# Mutating a minibinder against a JAB domain-containing protein

Our starting design was an 89-residue minibinder, modelled with two of its helices and a loop resting against a JAB domain-containing protein from Bacteroidota.

Target: MKLRNEEIGLFLEISDDLLRTIRESGLLHYPKEFGGILIGNYSTDKKIVNVIDTLLPTSYKSSKFSFERGSEGLKEQLETLFNGAPSLIYVGEWHTHPDAQPLPSGTDIMGLTGIAKHRDVNITSPILLIVGLTPASMELGFYVYFKDKIYRYETY

Starting design: MKILDKILKELEKNGLKQEDLMELLVKLALKYSKEDGGPDFERMIKNSEKLEKDVKDILKEKGVSDKEAKKVFKLVLEWAKEEYKEENQ

The binder's second helix did most of the touching. Its Met22, Leu25, Val26, Ala29 and Leu30 lay along the target helix running from Gly106 to His118, and reached across to target Asp148 and Ile150. Binder Pro39 and Trp79 met target Met110, while binder Glu83 hydrogen-bonded to target Thr107.

Nothing here was measured: the structures were computed, and every effect on binding was a judgment drawn from how a predictive model rated the interface. Each trial mutated the best binder so far, the incumbent, and was compared with it.

## Trial 1

We began with glutamate 83 to arginine, in the fifth helix, where the glutamate hydrogen-bonded to target Thr107. The mutation was predicted to be deleterious. The binder could no longer be placed reliably, perhaps because a long, positive side chain made a poor partner for that hydroxyl.

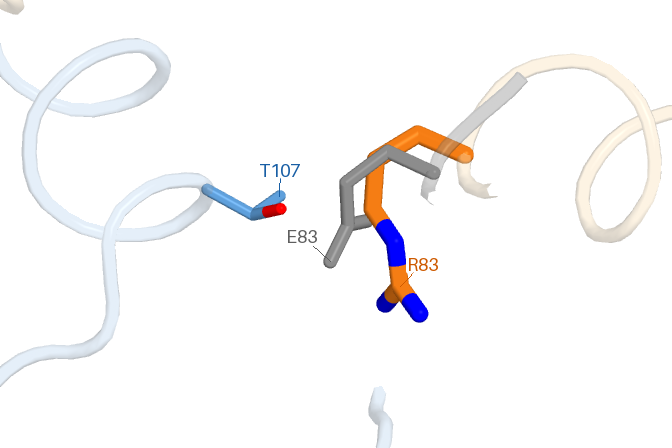
Glutamate 83 to arginine beside target Thr107, with the old side chain gray, the new one orange and target residues blue. In every panel, a dashed line is a polar contact in that particular model; the text goes by what most predictions agree on, which may be fewer bonds.

## Trial 2

Next came valine 26 to methionine, at a second-helix position nestled against target Asp148 and Ile150. This was predicted to be strongly deleterious. No dependable binding arrangement emerged; the longer chain may not have fitted the valine's space.

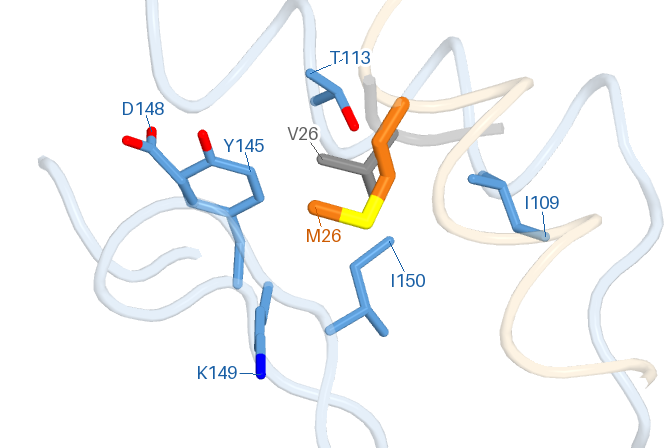
Valine 26 to methionine, near target Ile109, Asp148 and Ile150.

## Trial 3

One turn earlier, we changed methionine 22 to glutamine. The methionine had leaned on target Ile109 and Ile150. The prediction was beneficial, and this variant became the incumbent. Glutamine kept the Ile109 contact but gave up packing against Ile150. A polar tip of similar reach may have suited this spot, though the contacts alone did not explain the gain.

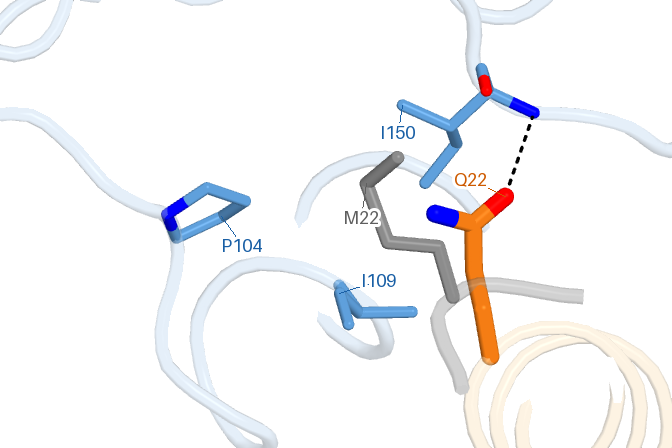
Methionine 22 to glutamine, with target Pro104, Ile109 and Ile150.

## Trial 4

Here we paired valine 26 to asparagine with glycine 37 to asparagine. The valine touched target Asp148 and Ile150, while the loop glycine skimmed the target helix between Met110 and His118. Together they were predicted to be highly deleterious. The binder's placement became uncertain. Either lost hydrophobic packing or a crowded loop could have been responsible.

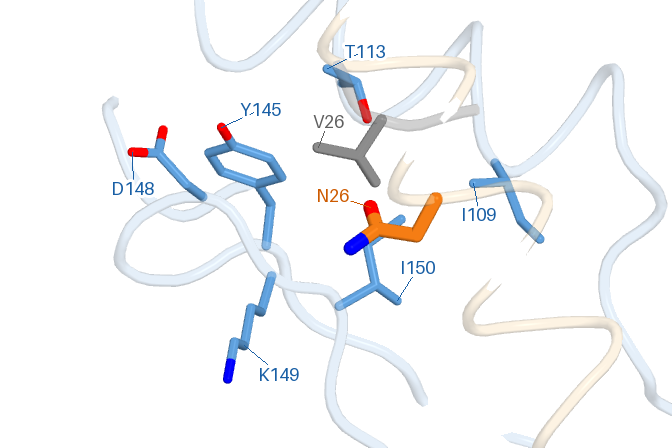
Valine 26 to asparagine, near target Thr113, Asp148 and Ile150.

## Trial 5

We then tried leucine 28 to arginine, where the second helix only grazed target Met110. The predicted effect was severely deleterious. No convincing complex formed. Since the leucine offered the target so little, the charge may instead have disturbed the binder's own packing.

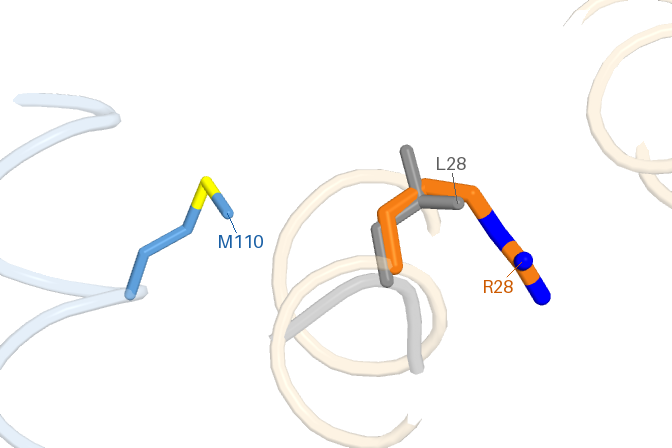
Leucine 28 to arginine, beside target Met110.

## Trial 6

Leucine 30, in the same helix, rested on target Thr113 and Lys117, and we changed it to glutamate. This was predicted to be beneficial and was carried forward. The glutamate left Thr113 but stayed against Lys117. Plausibly, the lysine's positive charge outweighed the repulsion from target Asp148, which was also close.

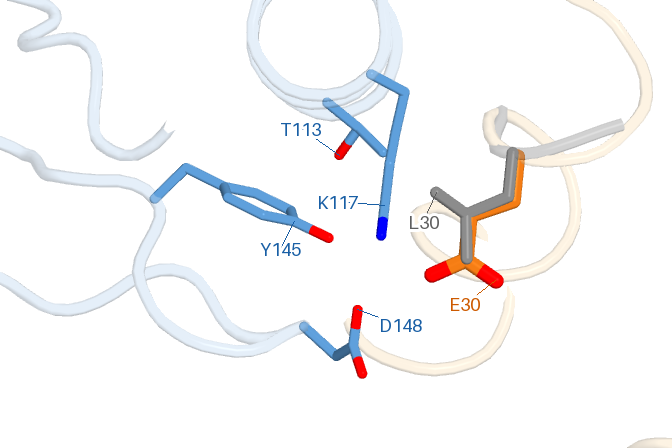
Leucine 30 to glutamate, among target Thr113, Lys117, Tyr145 and Asp148.

## Trial 7

At that position, between target Lys117 and Asp148, we tried glutamate 30 to proline. The change was predicted to be strongly deleterious. Proline still touched Lys117, and its backbone hydrogen-bonded to target His118, but binder Glu35 and Glu83 lost their bonds to His118 and Thr107. Proline lacks the amide hydrogen a helix uses, so it probably distorted this stretch.

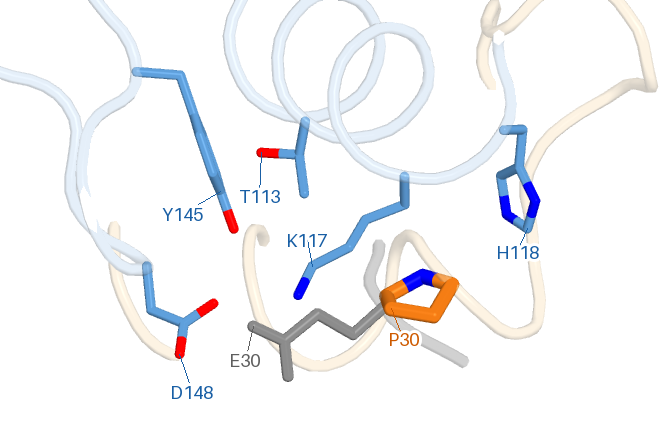
Glutamate 30 to proline, near target Lys117, His118 and Asp148.

## Trial 8

We combined leucine 28 to methionine with glutamate 83 to aspartate. The leucine brushed target Met110, and the glutamate bonded to target Thr107. The pair was predicted to be very deleterious. Methionine packed against Met110 and aspartate kept the hydrogen bond, but binder Leu25 came off target Gly106. The binder may have shifted, though this trial could not say which mutation mattered.

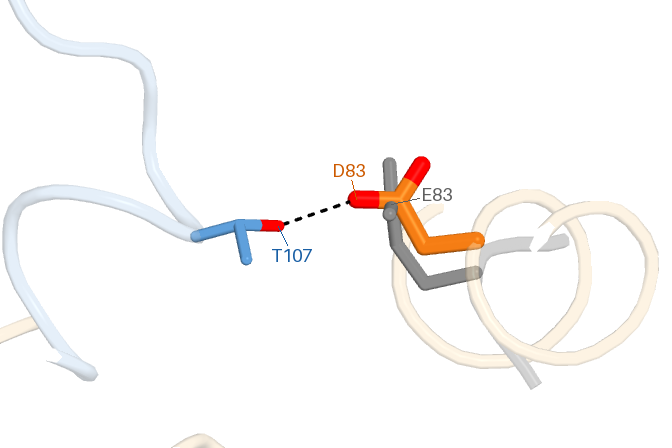
Glutamate 83 to aspartate, beside target Thr107.

## Trial 9

Alanine 29 to glycine removed a second-helix methyl group that sat on target Met110 and Thr113. It was predicted to be neutral, so the incumbent stayed. Those contacts became faint, and binder Leu25 left target Gly106. Binder Asp36 also moved away from the like charge of target Glu68, which may have compensated.

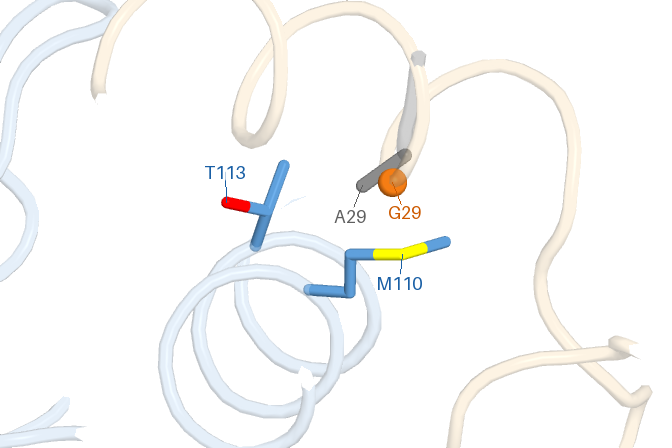
Alanine 29 to glycine, facing target Met110 and Thr113.

## Trial 10

In the fifth helix, we changed tryptophan 79 to tyrosine. The indole had covered target Gly106 and Met110. Here the prediction was deleterious. Tyrosine kept Gly106 and hydrogen-bonded to target Thr107, including its backbone, but lost Met110, which binder Phe41 now touched. The broad tryptophan ring was apparently worth more than the new bonds.

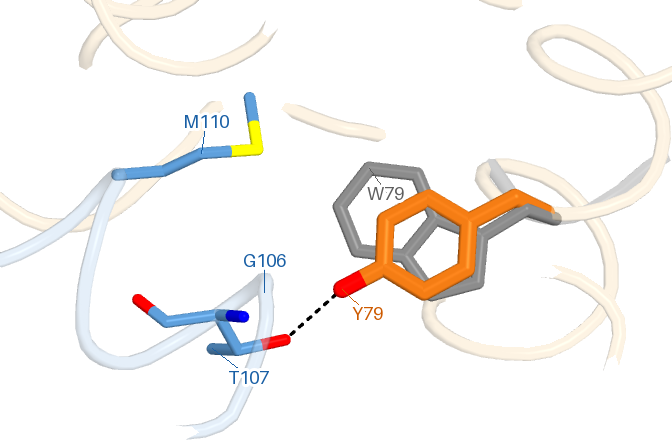
Tryptophan 79 to tyrosine, against target Gly106, Thr107 and Met110.

## Trial 11

We returned to the partner of target Thr107 with glutamate 83 to glutamine. The predicted effect was neutral, and we kept glutamate. The hydrogen bond survived, suggesting that a polar group at this reach mattered more than a negative charge.

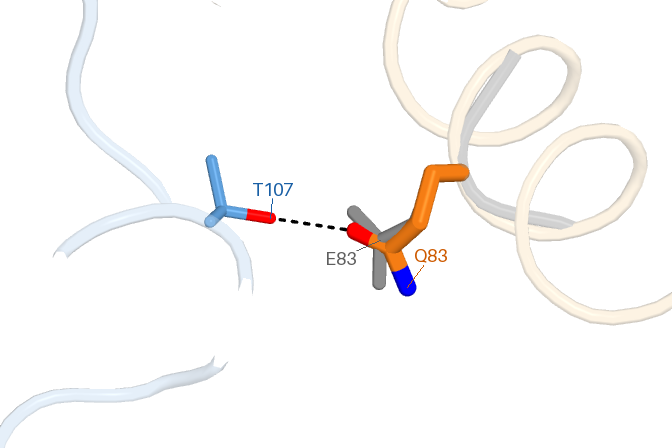
Glutamate 83 to glutamine, beside target Thr107.

## Trial 12

Glycine 38 to aspartate added a side chain at a loop position with no consistent target contact. Predicted to be beneficial, it joined the incumbent. The aspartate lay near the like charge of target Glu68, while binder Asp36 moved away from it, and binder Glu87 gained a backbone hydrogen bond with target Lys61. The gain may have come from the loop resettling.

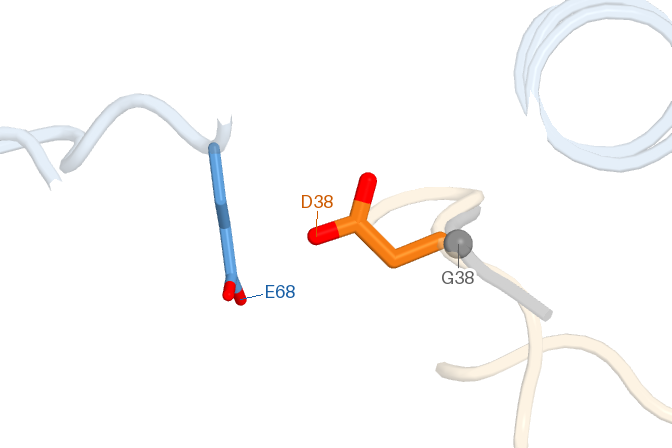
Glycine 38 to aspartate, near target Glu68.

## Trial 13

Next door, we changed proline 39 to leucine. The ring had sat on target Met110 and Gly111. This mutation was predicted to be severely deleterious. The binder's position became unreliable, suggesting that the loop needed proline's rigidity or compact shape.

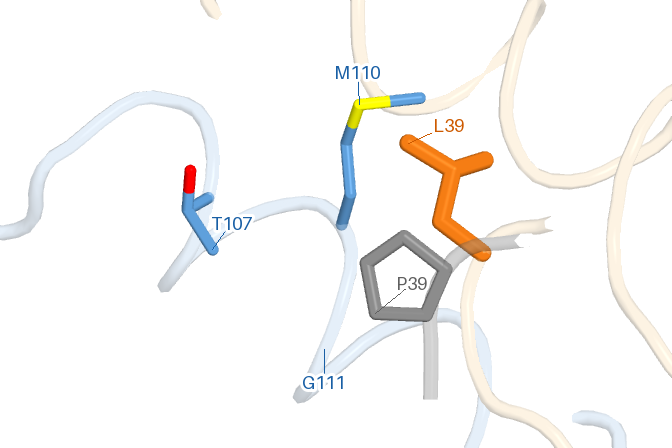
Proline 39 to leucine, with target Thr107, Met110 and Gly111.

## Trial 14

Tyrosine 32 to arginine altered a loop residue that just brushed target Met110. It was predicted to be deleterious. Arginine found no lasting partner, and although binder Met44 reached Met110, binder Glu87 lost its bond with target Lys61. The aromatic ring may have been bracing the loop.

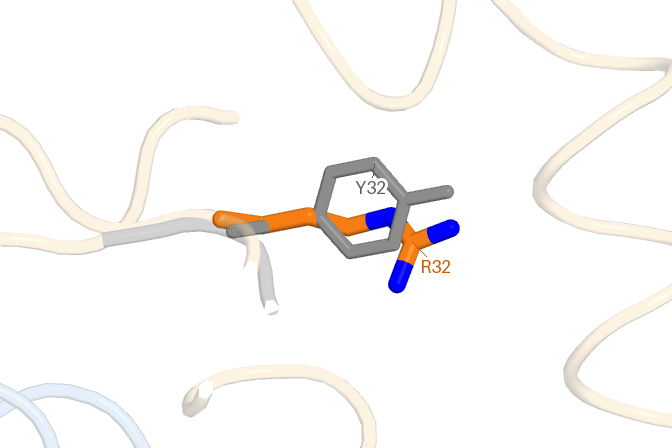
Tyrosine 32 to arginine, with no target residue close enough to draw.

## Trial 15

We tried alanine 29 to glycine on the newer incumbent, again over target Met110 and Thr113. Once more the prediction was neutral, and alanine stayed. Those contacts faded, binder Leu25 left Gly106 and Met110, and binder Gln22 lost a hydrogen bond to the backbone of target Ile150. In exchange, binder Val26 packed against Ile150 and Glu30 bonded to target Tyr145, perhaps balancing the losses.

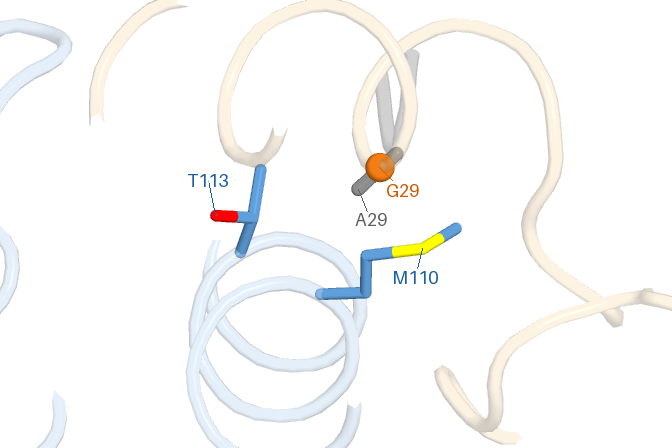
Alanine 29 to glycine, opposite target Met110 and Thr113.

## Trial 16

We paired glutamate 19 to aspartate with serine 33 to tyrosine. The second-helix glutamate had no regular target contact, and the loop serine grazed target Gly114. The combination was predicted to be beneficial, and both were kept. Asp19 stayed clear of the target, while Tyr33 packed against target His118; backbone bonds from binder Glu35 and Glu87 disappeared. Ring-to-ring packing was a plausible reason, but neither mutation was tested alone.

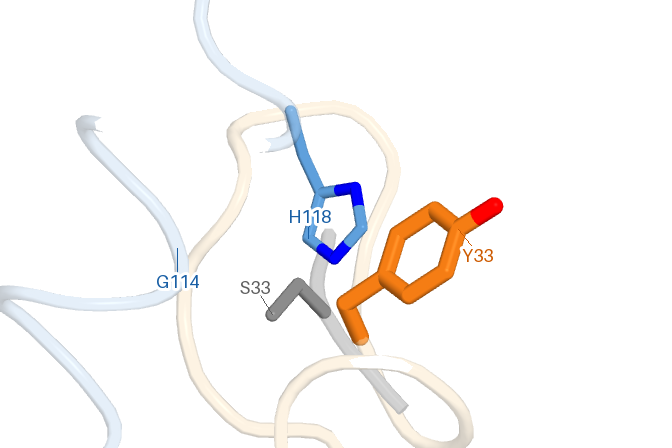
Serine 33 to tyrosine, near target Gly114 and His118.

## Trial 17

In the third helix, we made phenylalanine 41 to lysine and methionine 44 to aspartate. The former rested on target Thr107, and the latter lightly touched target Met110. These were predicted to be highly deleterious. No trustworthy complex emerged. Charges at these hydrophobic positions may have upset the interface or the fold, and we could not apportion the blame.

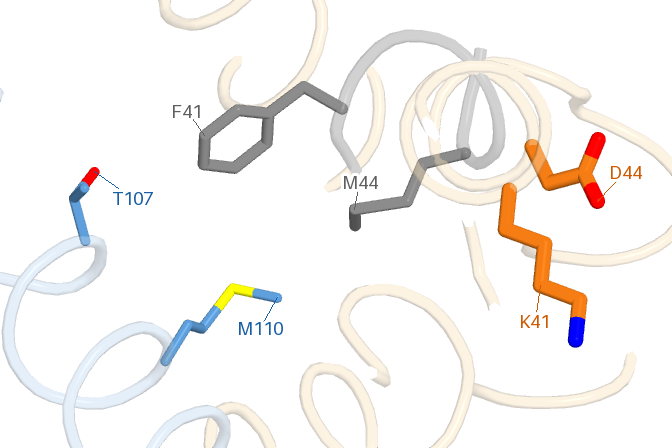
Phenylalanine 41 to lysine and methionine 44 to aspartate, laid onto the earlier design's pose near target Thr107 and Met110.

## Trial 18

We made glutamate 83 to aspartate on its own, at the hydrogen bond to target Thr107. It was predicted to be strongly deleterious. The bond remained, so the contacts did not explain the loss. Perhaps a chain one carbon shorter could reach only by straining the fit.

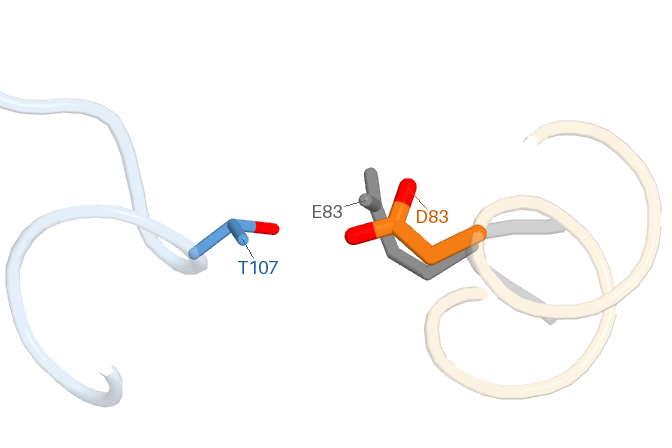
Glutamate 83 to aspartate, next to target Thr107.

## What this target wanted

The best design came from trial 16. It carried Asp19, Gln22, Glu30, Tyr33 and Asp38, and its confidently modelled interface was predicted to be far better than the starting one.

Final design: MKILDKILKELEKNGLKQDDLQELLVKLAEKYYKEDGDPDFERMIKNSEKLEKDVKDILKEKGVSDKEAKKVFKLVLEWAKEEYKEENQ

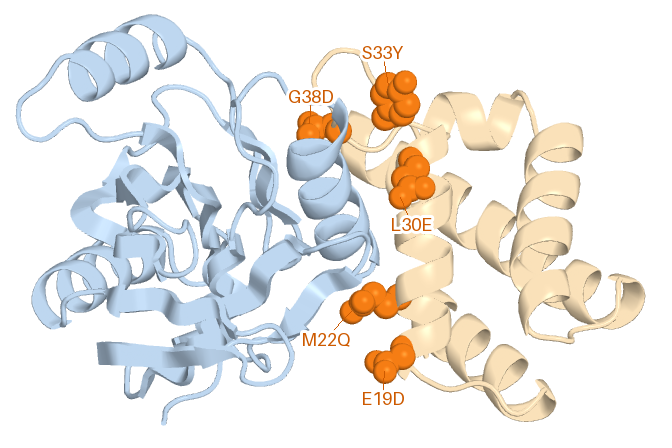
The final complex, with the target pale blue, the binder pale orange and side chains that differ from the start as orange spheres.

The predictions favored a hydrophobic center over target Gly106, Ile109 and Met110, supplied by binder Leu25, Pro39 and Trp79. They favored a small residue at binder position 29, valine at 26, and a polar side chain of glutamate or glutamine length at 83, facing target Thr107.

Around that center, they favored polar partners. In the final model, binder Gln22 packed against both target isoleucines and bonded to the Ile150 backbone, Glu30 lay against target Lys117, and Asp38 formed a salt bridge with target Arg119. Tyr33 on target His118 looked useful, though it arrived with a second mutation.

The predictions argued against proline at binder position 30, leucine at 39, a smaller ring at 79, arginine or aspartate at 83, arginine at 28 or 32, and charging 41 and 44 together. Even residues that hardly touched the target could be costly to replace, and an added hydrogen bond did not guarantee better predicted binding.